# An antibody Fv against a RelE family toxin from Lentisphaera

The surface covered by this Fv spanned two helical stretches and a neighbouring strand of the target, a RelE family toxin from a type II toxin-antitoxin system of Lentisphaera. It mixed hydrophobic side chains with lysines and glutamates.

Target sequence: MSNYKIEFKKSALKEIEKINKTDAKKIMIRIGELASEPRPFNCIKLTNDDKYRVRVGDYRVLYEIIDELLVINVVKIKHRKEVYKQN

Starting Fv: VH: EVQLVESGGGVVQPGGSLRLSCVASGFSILLAIINWVRQAPGKGLEWVAFVANLFDRKYYAESVRGRFTISRDDSKNTVFLQMDSLRPEDTAIYYCAKDLQLAVPVGVRSALDHWGQGTLVTVSS VL: QSALTQPASVSGSPGQSITISCTGTTSNIGGYDYVSWYQQHPGKAPKAIIFDVSRRPSGISNRFSGSKFGNTASLTISGLQAEDEADYYCAAPENKNTILFGGGTKVTVL

A model of the two together, with the target as the first chain:
Amino acid sequence: MSNYKIEFKKSALKEIEKINKTDAKKIMIRIGELASEPRPFNCIKLTNDDKYRVRVGDYRVLYEIIDELLVINVVKIKHRKEVYKQN
Amino acid sequence: EVQLVESGGGVVQPGGSLRLSCVASGFSILLAIINWVRQAPGKGLEWVAFVANLFDRKYYAESVRGRFTISRDDSKNTVFLQMDSLRPEDTAIYYCAKDLQLAVPVGVRSALDHWGQGTLVTVSS
Amino acid sequence: QSALTQPASVSGSPGQSITISCTGTTSNIGGYDYVSWYQQHPGKAPKAIIFDVSRRPSGISNRFSGSKFGNTASLTISGLQAEDEADYYCAAPENKNTILFGGGTKVTVL
């Protein structure tokens, strides 16, 4: 169908560079699938934002969809446990 | 800042071998697509090969398939081009270049946004 | 392996606009919006000046513009300056795995 272009915010690039190779592969495979299906069944649209979130193992990927340009912009990639490690 | 530096060029006889290096800085080659592009003296640009490092996905132009092999050393942030069975027509400046698009399993190629300075390979008697 | 077709040379006077054509097929230029253009001064590496048909990388003058119609892409240099004298190459994907370059166009500033 449509083939969206995948772009990364600079900070998201730095986040994924710190992730181990095995998990980085899983994350990048999932992100690549957004190119053909930007709104997969398991994505969550965040309230009052044009932002979306998908899970990849223990990670969450936050992204934007720019339909007019056929662009997916990956904004943030974070480990689920990082929220619980604040203390 | 993004930088790419090629090395390993030189003069060899036909049938010889050379190994080119492309050292990257300012980004991790693991997430990148790295290309080799060559330019024969007085001629235009010819795409040679790429590697999408995260997936070890490689592809070669028909003119070099079976003779050239891409490898990498992640600890040195370096991609290599092993060139075997060299022919006079392989004489060129070899550039490494970073694709604008990051390494995903499937995707159409876009543009080469960063280029190294090139390294000269001469294949002659 | 086929090449994209560019004129061998184009010339213009300072201040004028020139256009370089790049013609392919439906399997490359016609099939994708991923045309890119590279400028190469003598003895230097190529530099990307246009990507995705019409977008400019940061630091590239807005005197450079790109467009596409059917199987033909175009690079326009407005307000021609002496430093624009260089070789220019177009590129497009041929398929998922390969990049096809044009033969190159030498721009001469008269």

Nothing was measured in the laboratory: all structures were computed, and each effect was judged from the predicted interface. Binder residues carry H: or L: for the heavy or light chain and are numbered sequentially along each chain, not by an antibody scheme. Target residues have no prefix.

At the start, the heavy-chain loops lay mainly against the helices, while the light chain met Lys5 and Glu7 on the strand. Each design was made from, and compared with, the best so far, called the working design.

## 1. H:Leu30 and L:Asp52

Binding after mutating H:leucine 30 to isoleucine and L:aspartate 52 to glutamine was predicted to be weaker. The leucine had rested against Lys21, and the aspartate had formed a salt bridge with Lys5. Neutral glutamine cannot replace that charge pairing, but the variant had no reliable pose, and neither mutation could be blamed individually.

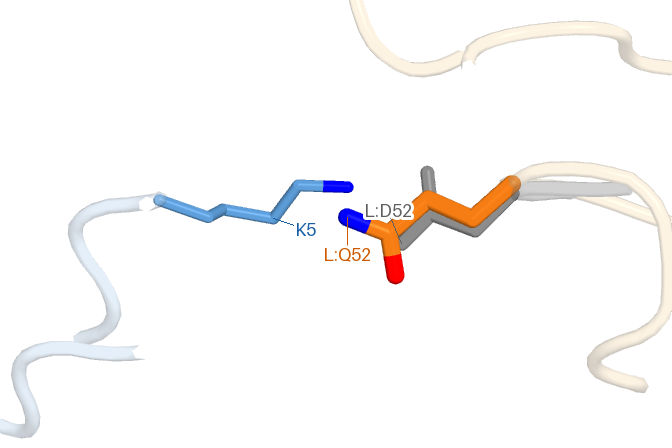
L:aspartate 52 to glutamine near Lys5, overlaid on the earlier pose, with the old side chain gray, the new one orange and the target blue. The close-ups each come from a single predicted structure, whose polar contacts are dashed; a bond that most other predictions lack is treated as absent in the text.

## 2. H:Ser28 and H:Val108

Following H:serine 28 to phenylalanine and H:valine 108 to lysine, the Fv was expected to bind more weakly. The small serine in CDR-H1 had sat against Glu17, whereas the valine in CDR-H3 had no consistent target contact. A bulky ring might have crowded the glutamate, but the modelled placement was again too uncertain to tell.

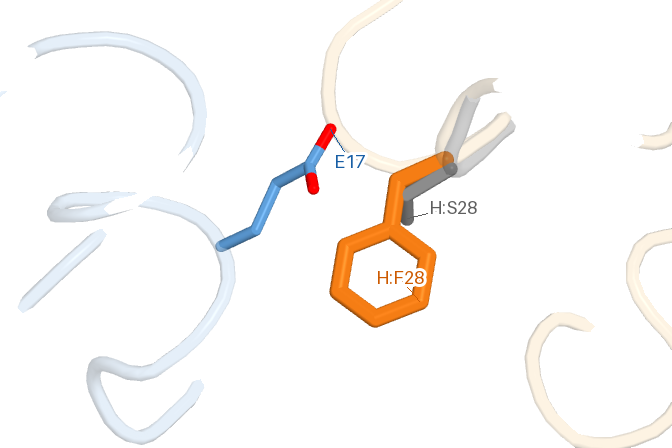
H:serine 28 to phenylalanine near Glu17, overlaid on the earlier pose.

## 3. H:Leu102

For H:leucine 102 to proline, the computed consequence was improved binding. This CDR-H3 position kept its contacts with Phe8 and Leu13 and added Met28, while H:Gln101 came against Glu7. Proline is nonpolar and restricts the backbone, so it may have held the loop in a shape suited to this hydrophobic patch. This became the working design.

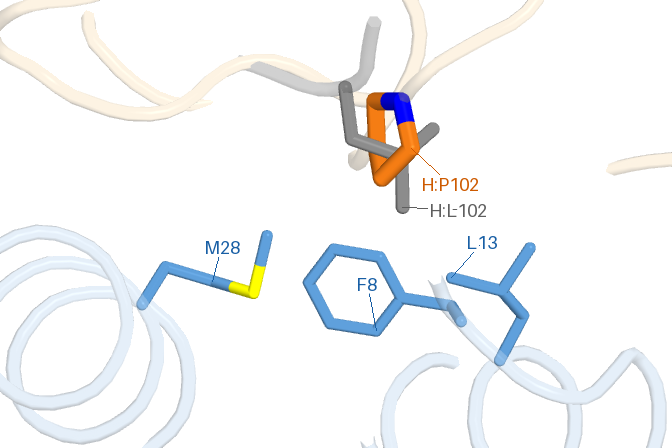
H:leucine 102 to proline, with Phe8, Leu13 and Met28.

## 4. H:Leu30 and H:Gly107

Binding after H:leucine 30 to tryptophan and H:glycine 107 to proline was predicted to be stronger. Where leucine had reached only Lys21, the broad indole lay across Glu17, Lys21 and Ala24, plausibly covering the nonpolar stems of the charged residues.

Position 107 made no lasting contact before or after, yet CDR-H3 rearranged its packing. H:Val104 gained Phe8 and Met28 and H:Val106 gained Gly32, while the contacts added in design 3 lapsed. H:Leu54 also left Ala24. Either mutation could have contributed, and both were carried forward.

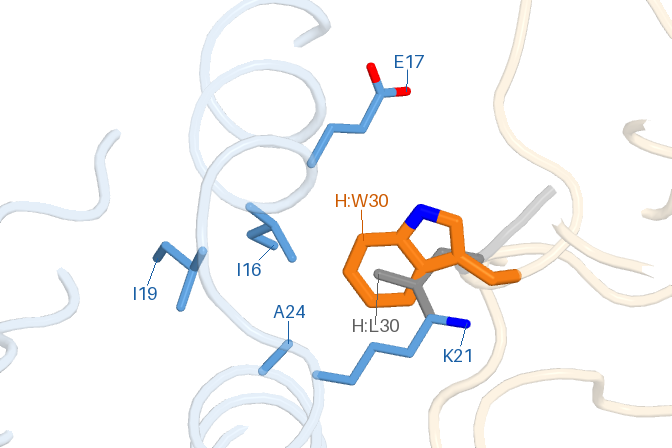
H:leucine 30 to tryptophan, with Ile16, Glu17, Ile19, Lys21 and Ala24.

## 5. H:Val108 and L:Asp33

With H:valine 108 to glycine and L:aspartate 33 to threonine, the modelled Fv bound more weakly. Position 108 stayed clear of the target, and threonine lost the aspartate's marginal contact with Lys5. That lysine now paired with L:Asp52 but also lay near the like charge of L:Arg55, and H:Pro102 regained Met28. These mixed changes gave no clear cause, though glycine may have loosened CDR-H3.

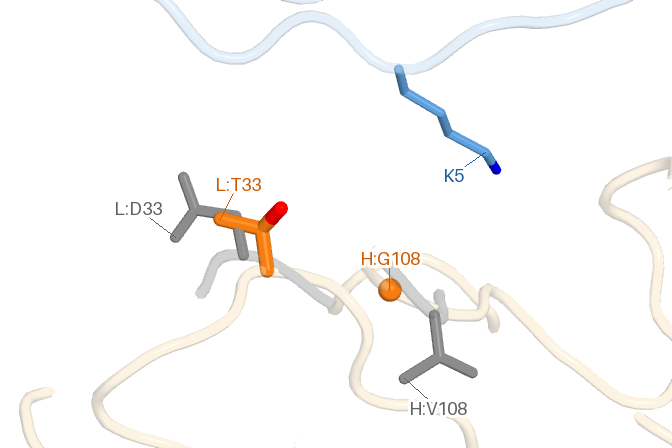
L:aspartate 33 to threonine and H:valine 108 to glycine, with Lys5.

## 6. L:Tyr34

Mutating L:tyrosine 34 to aspartate left predicted binding about the same. In CDR-L1, a ring lying against Lys5 gave way to a salt bridge with it. Exposed ion pairs compete with water, which may explain the even trade. The working design kept its tyrosine.

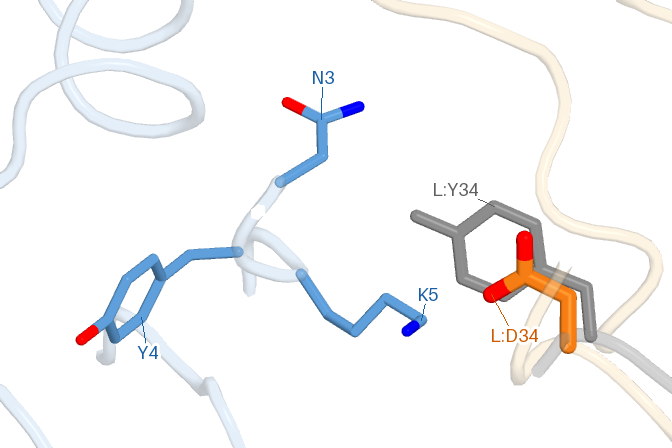
L:tyrosine 34 to aspartate, with Asn3, Tyr4 and Lys5.

## 7. H:Ala103 and L:Tyr34

Binding after H:alanine 103 to glycine together with L:tyrosine 34 to aspartate was computed to be weaker. L:Asp34 again paired with Lys5, as did L:Asp52, and the H:Gly26 backbone gained a hydrogen bond to Lys14. Since the aspartate alone had made little difference, suspicion fell on the glycine. It removed alanine's slight contact with Met28 and probably made the loop more flexible.

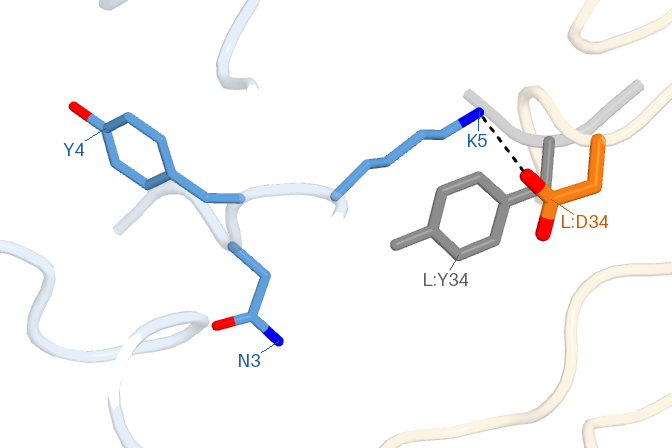
L:tyrosine 34 to aspartate, with Asn3, Tyr4 and Lys5.

## 8. H:Phe55 and H:Gln101

Following H:phenylalanine 55 to aspartate and H:glutamine 101 to lysine, the Fv was predicted to bind much more weakly. The CDR-H2 ring had covered Lys25, Met28 and Ile29, and aspartate held none of them. Glutamine had grazed Ile6, and lysine only skimmed Lys5, Ile6 and Glu7. H:Trp30 also lost Glu17, and H:Leu104's position, then still valine, lost Met28. Removing the ring from a largely nonpolar patch seemed the likelier cause, although the mutations were not separated.

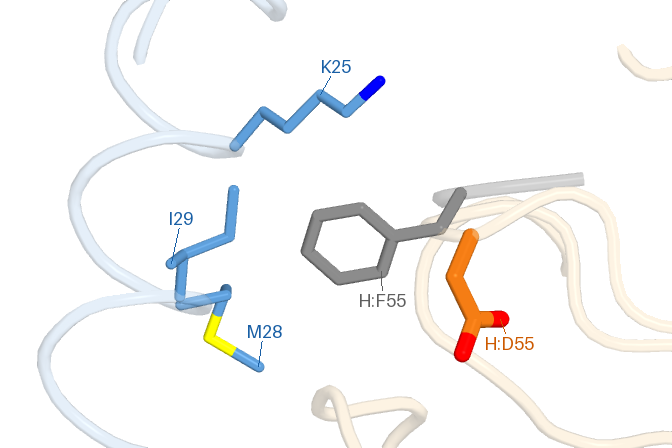
H:phenylalanine 55 to aspartate, with Lys25, Met28 and Ile29.

## 9. H:Ala103, H:Leu112 and L:Asp33

For H:alanine 103 to glycine, H:leucine 112 to phenylalanine and L:aspartate 33 to threonine, the prediction was that binding worsened. The light contacts of H:Ala103 with Met28 and L:Asp33 with Lys5 disappeared, and position 112 remained off the interface. Elsewhere H:Phe55 lost Lys25 and Met28, although H:Leu31 reached Met28. The result agreed with a cost for glycine at 103 without isolating it.

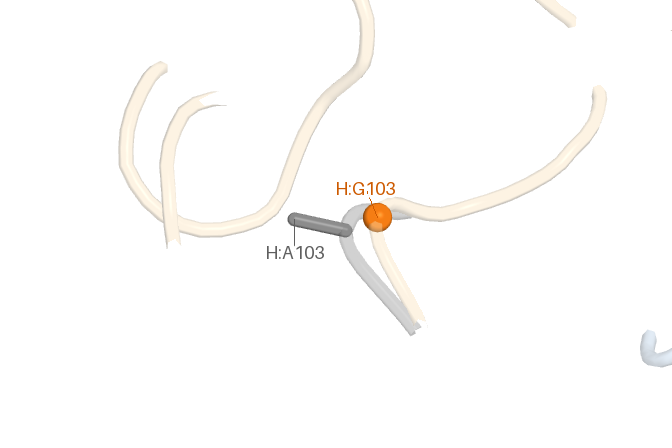
H:alanine 103 to glycine, with no target residue near enough to be drawn.

## 10. H:Phe55

Binding after H:phenylalanine 55 to tyrosine was expected to be weaker. The ring kept Ile29 but lost Lys25 and Met28, and H:Trp30 came away from Glu17. Only a hydroxyl had been added, which suggested that the site had little room for a polar group, in keeping with the aspartate in design 8.

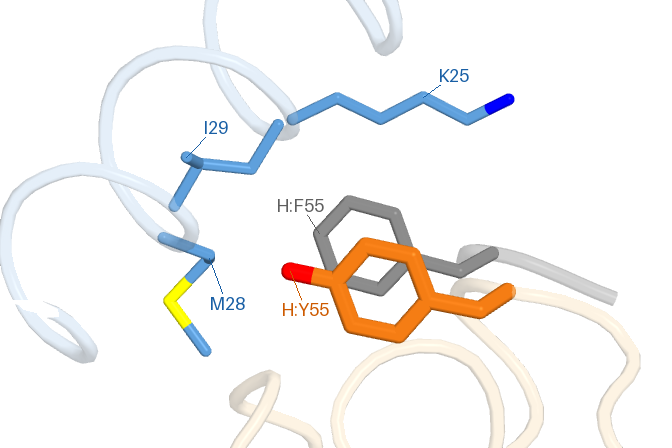
H:phenylalanine 55 to tyrosine, with Lys25, Met28 and Ile29.

## 11. H:Val104, L:Asp33 and L:Tyr34

Following H:valine 104 to leucine, L:aspartate 33 to threonine and L:tyrosine 34 to leucine, the modelled Fv bound more strongly. H:Leu104 gave up Ile6 but retained Phe8 and Met28. H:Leu31 and H:Pro102 joined it on Met28, and the H:Gly26 backbone hydrogen-bonded to Lys14.

Contact with Lys5 thinned: L:Thr33 stayed away, L:Leu34 only brushed it and H:Arg109 let go. H:Val106 also left Gly32. Better packing around the methionine may have outweighed these losses. All three mutations entered the working design.

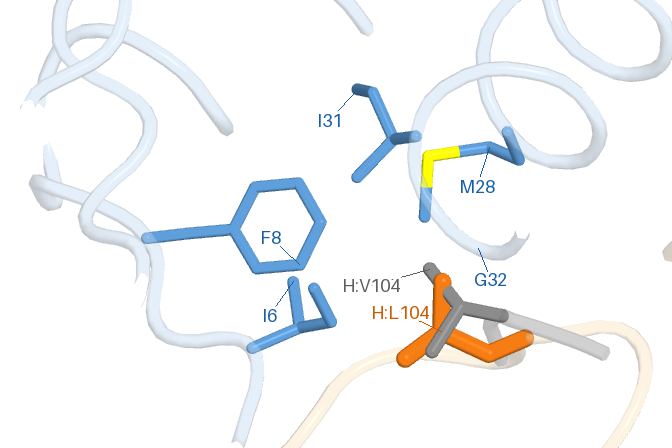
H:valine 104 to leucine, with Ile6, Phe8, Met28, Ile31 and Gly32.

## 12. H:Leu104

Reverting H:leucine 104 to valine worsened predicted binding greatly. Leucine's firm packing against Phe8 and Met28 dwindled to glancing contacts with Ile6, Phe8, Met28 and Gly32. This isolated the value of leucine in the current background, where its extra reach probably filled space that valine could not.

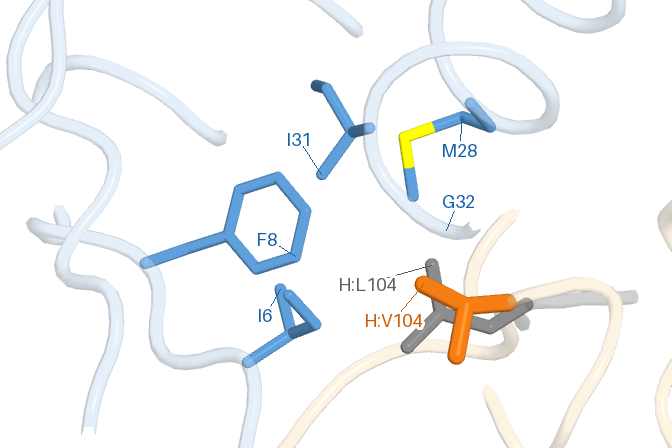
H:leucine 104 to valine, with Ile6, Phe8, Met28, Ile31 and Gly32.

## 13. L:Leu34

Binding after L:leucine 34 to aspartate was computed to be essentially unchanged. A faint contact with Lys5 became a salt bridge, and L:Thr33 added a hydrogen bond to the same lysine. As in design 6, polar interactions here brought no evident return, and the mutation was not kept.

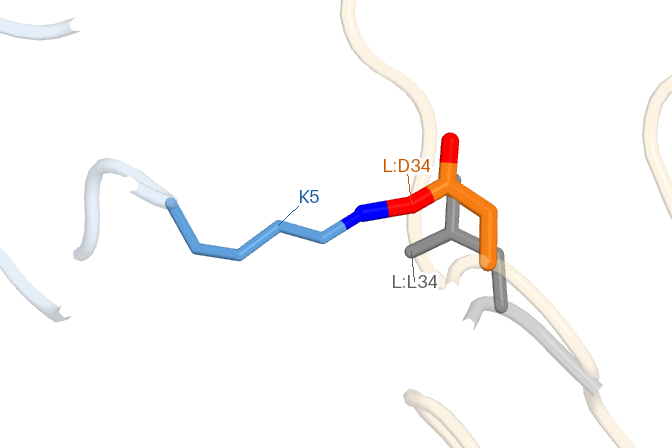
L:leucine 34 to aspartate, with Lys5.

## 14. H:Leu54

With H:leucine 54 to glutamate, the Fv was predicted to bind far more weakly. Leucine had contacted both Lys25 and Met28, whereas glutamate kept only Lys25 and formed no salt bridge with it. H:Phe55 also lost Met28, and H:Trp30 lost Glu17. Despite the nearby lysine, this CDR-H2 position apparently served as nonpolar cover for the methionine.

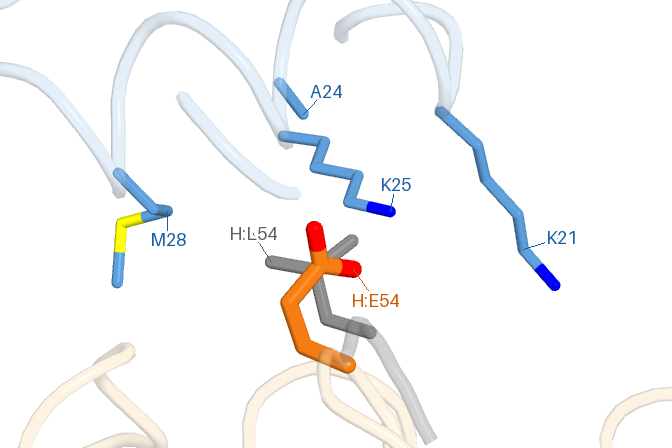
H:leucine 54 to glutamate, with Lys21, Ala24, Lys25 and Met28.

## 15. H:Leu31

For H:leucine 31 to tryptophan, the computed consequence was much poorer binding. The CDR-H1 leucine had fitted against Ile16 and Met28; the indole instead lay against Leu13 and Glu17, hydrogen-bonding to the latter. H:Gly26 lost its bond to Lys14, H:Trp30 lost Glu17 and H:Phe55 lost Met28. The ring seemed too large for leucine's place, disturbing its neighbours as it settled elsewhere.

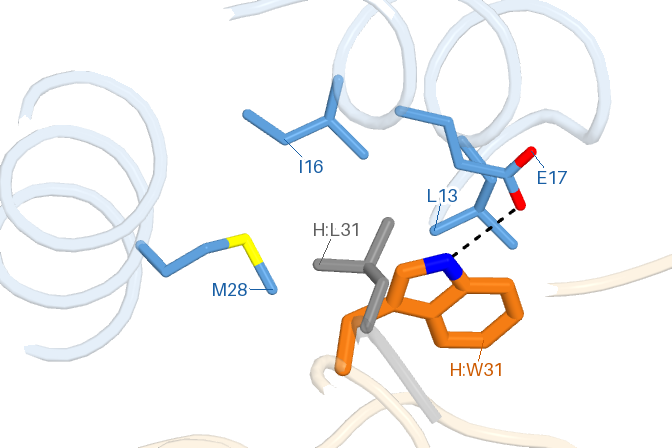
H:leucine 31 to tryptophan, with Leu13, Ile16, Glu17 and Met28.

## 16. H:Leu104 and H:Ala111

Binding after H:leucine 104 to valine and H:alanine 111 to proline was predicted to be far weaker. Valine held Phe8 but not Met28, and neither residue at 111 engaged the target. H:Gln101 gained contacts with Glu7 and the Phe8 backbone, but CDR-H1 lost its backbone hydrogen bonds to Lys14 and Glu17, along with H:Leu31's contact with Met28. Valine alone had already caused a large drop, so the proline offered no apparent rescue.

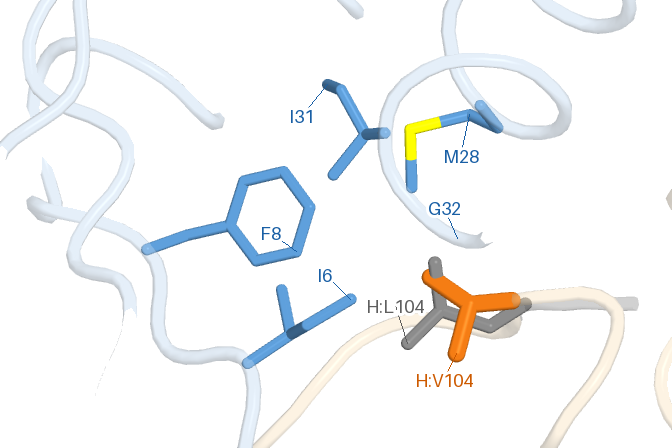
H:leucine 104 to valine, with Ile6, Phe8, Met28, Ile31 and Gly32.

## 17. H:Trp30

Following H:tryptophan 30 to glutamate, the Fv was expected to bind much more weakly. Of the indole's partners, Glu17, Lys21 and Ala24, only Lys21 remained, with no salt bridge, and H:Leu31 slipped off Met28. Glutamate offered less surface and may have been repelled by Glu17, suggesting that broad coverage mattered more here than a charge opposite to the lysine's.

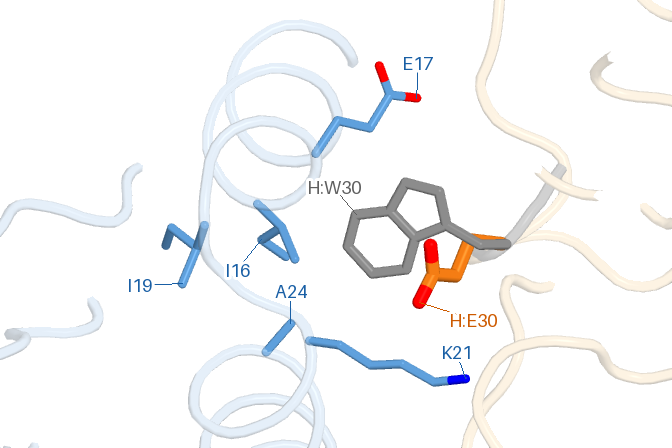
H:tryptophan 30 to glutamate, with Ile16, Glu17, Ile19, Lys21 and Ala24.

## The resulting Fv and what the target favored

Design 11 was the best overall, with far better predicted binding than the start and a moderately confident interface. It carried H:Trp30, H:Pro102, H:Leu104, H:Pro107, L:Thr33 and L:Leu34.

Final Fv: VH: EVQLVESGGGVVQPGGSLRLSCVASGFSIWLAIINWVRQAPGKGLEWVAFVANLFDRKYYAESVRGRFTISRDDSKNTVFLQMDSLRPEDTAIYYCAKDLQPALPVPVRSALDHWGQGTLVTVSS VL: QSALTQPASVSGSPGQSITISCTGTTSNIGGYTLVSWYQQHPGKAPKAIIFDVSRRPSGISNRFSGSKFGNTASLTISGLQAEDEADYYCAAPENKNTILFGGGTKVTVL

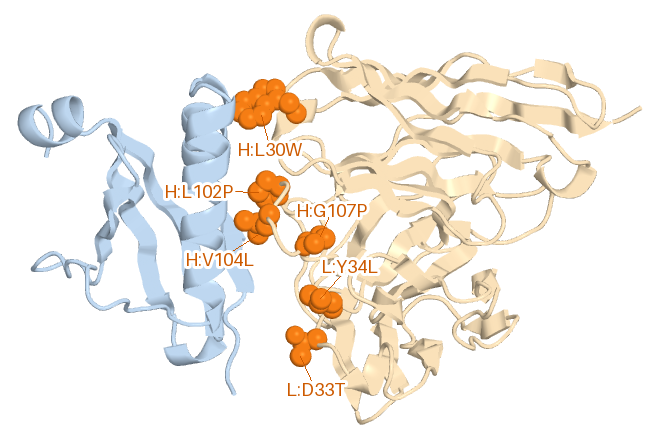
The final complex, with the target pale blue, the binder pale orange and the side chains that differ from the start as orange spheres.

The predictions favored close nonpolar packing centred on Met28 and extending to Phe8, Leu13, Ile16 and Ile29. Leucines at H:31, H:54 and H:104, phenylalanine at H:55 and proline at H:102 all met the methionine, while H:Pro105 covered Ile29. Size preferences were local: tryptophan suited the stretch across Glu17, Lys21 and Ala24 from H:30, but fared badly at H:31.

Polar contacts bordered this core. CDR-H1 backbone groups bonded to Lys14 and Glu17, and salt bridges joined H:Asp74 to Lys21, L:Asp52 to Lys5 and L:Arg55 to Glu7. A further salt bridge from L:34 added no predicted benefit.

The predictions argued against acidic residues at H:30 or H:54 despite the neighbouring lysines, polar groups at H:55, a shorter side chain at H:104 and, less certainly, glycine at H:103. Above all, they favored well-fitted hydrophobic side chains that kept Met28 and its neighbours covered.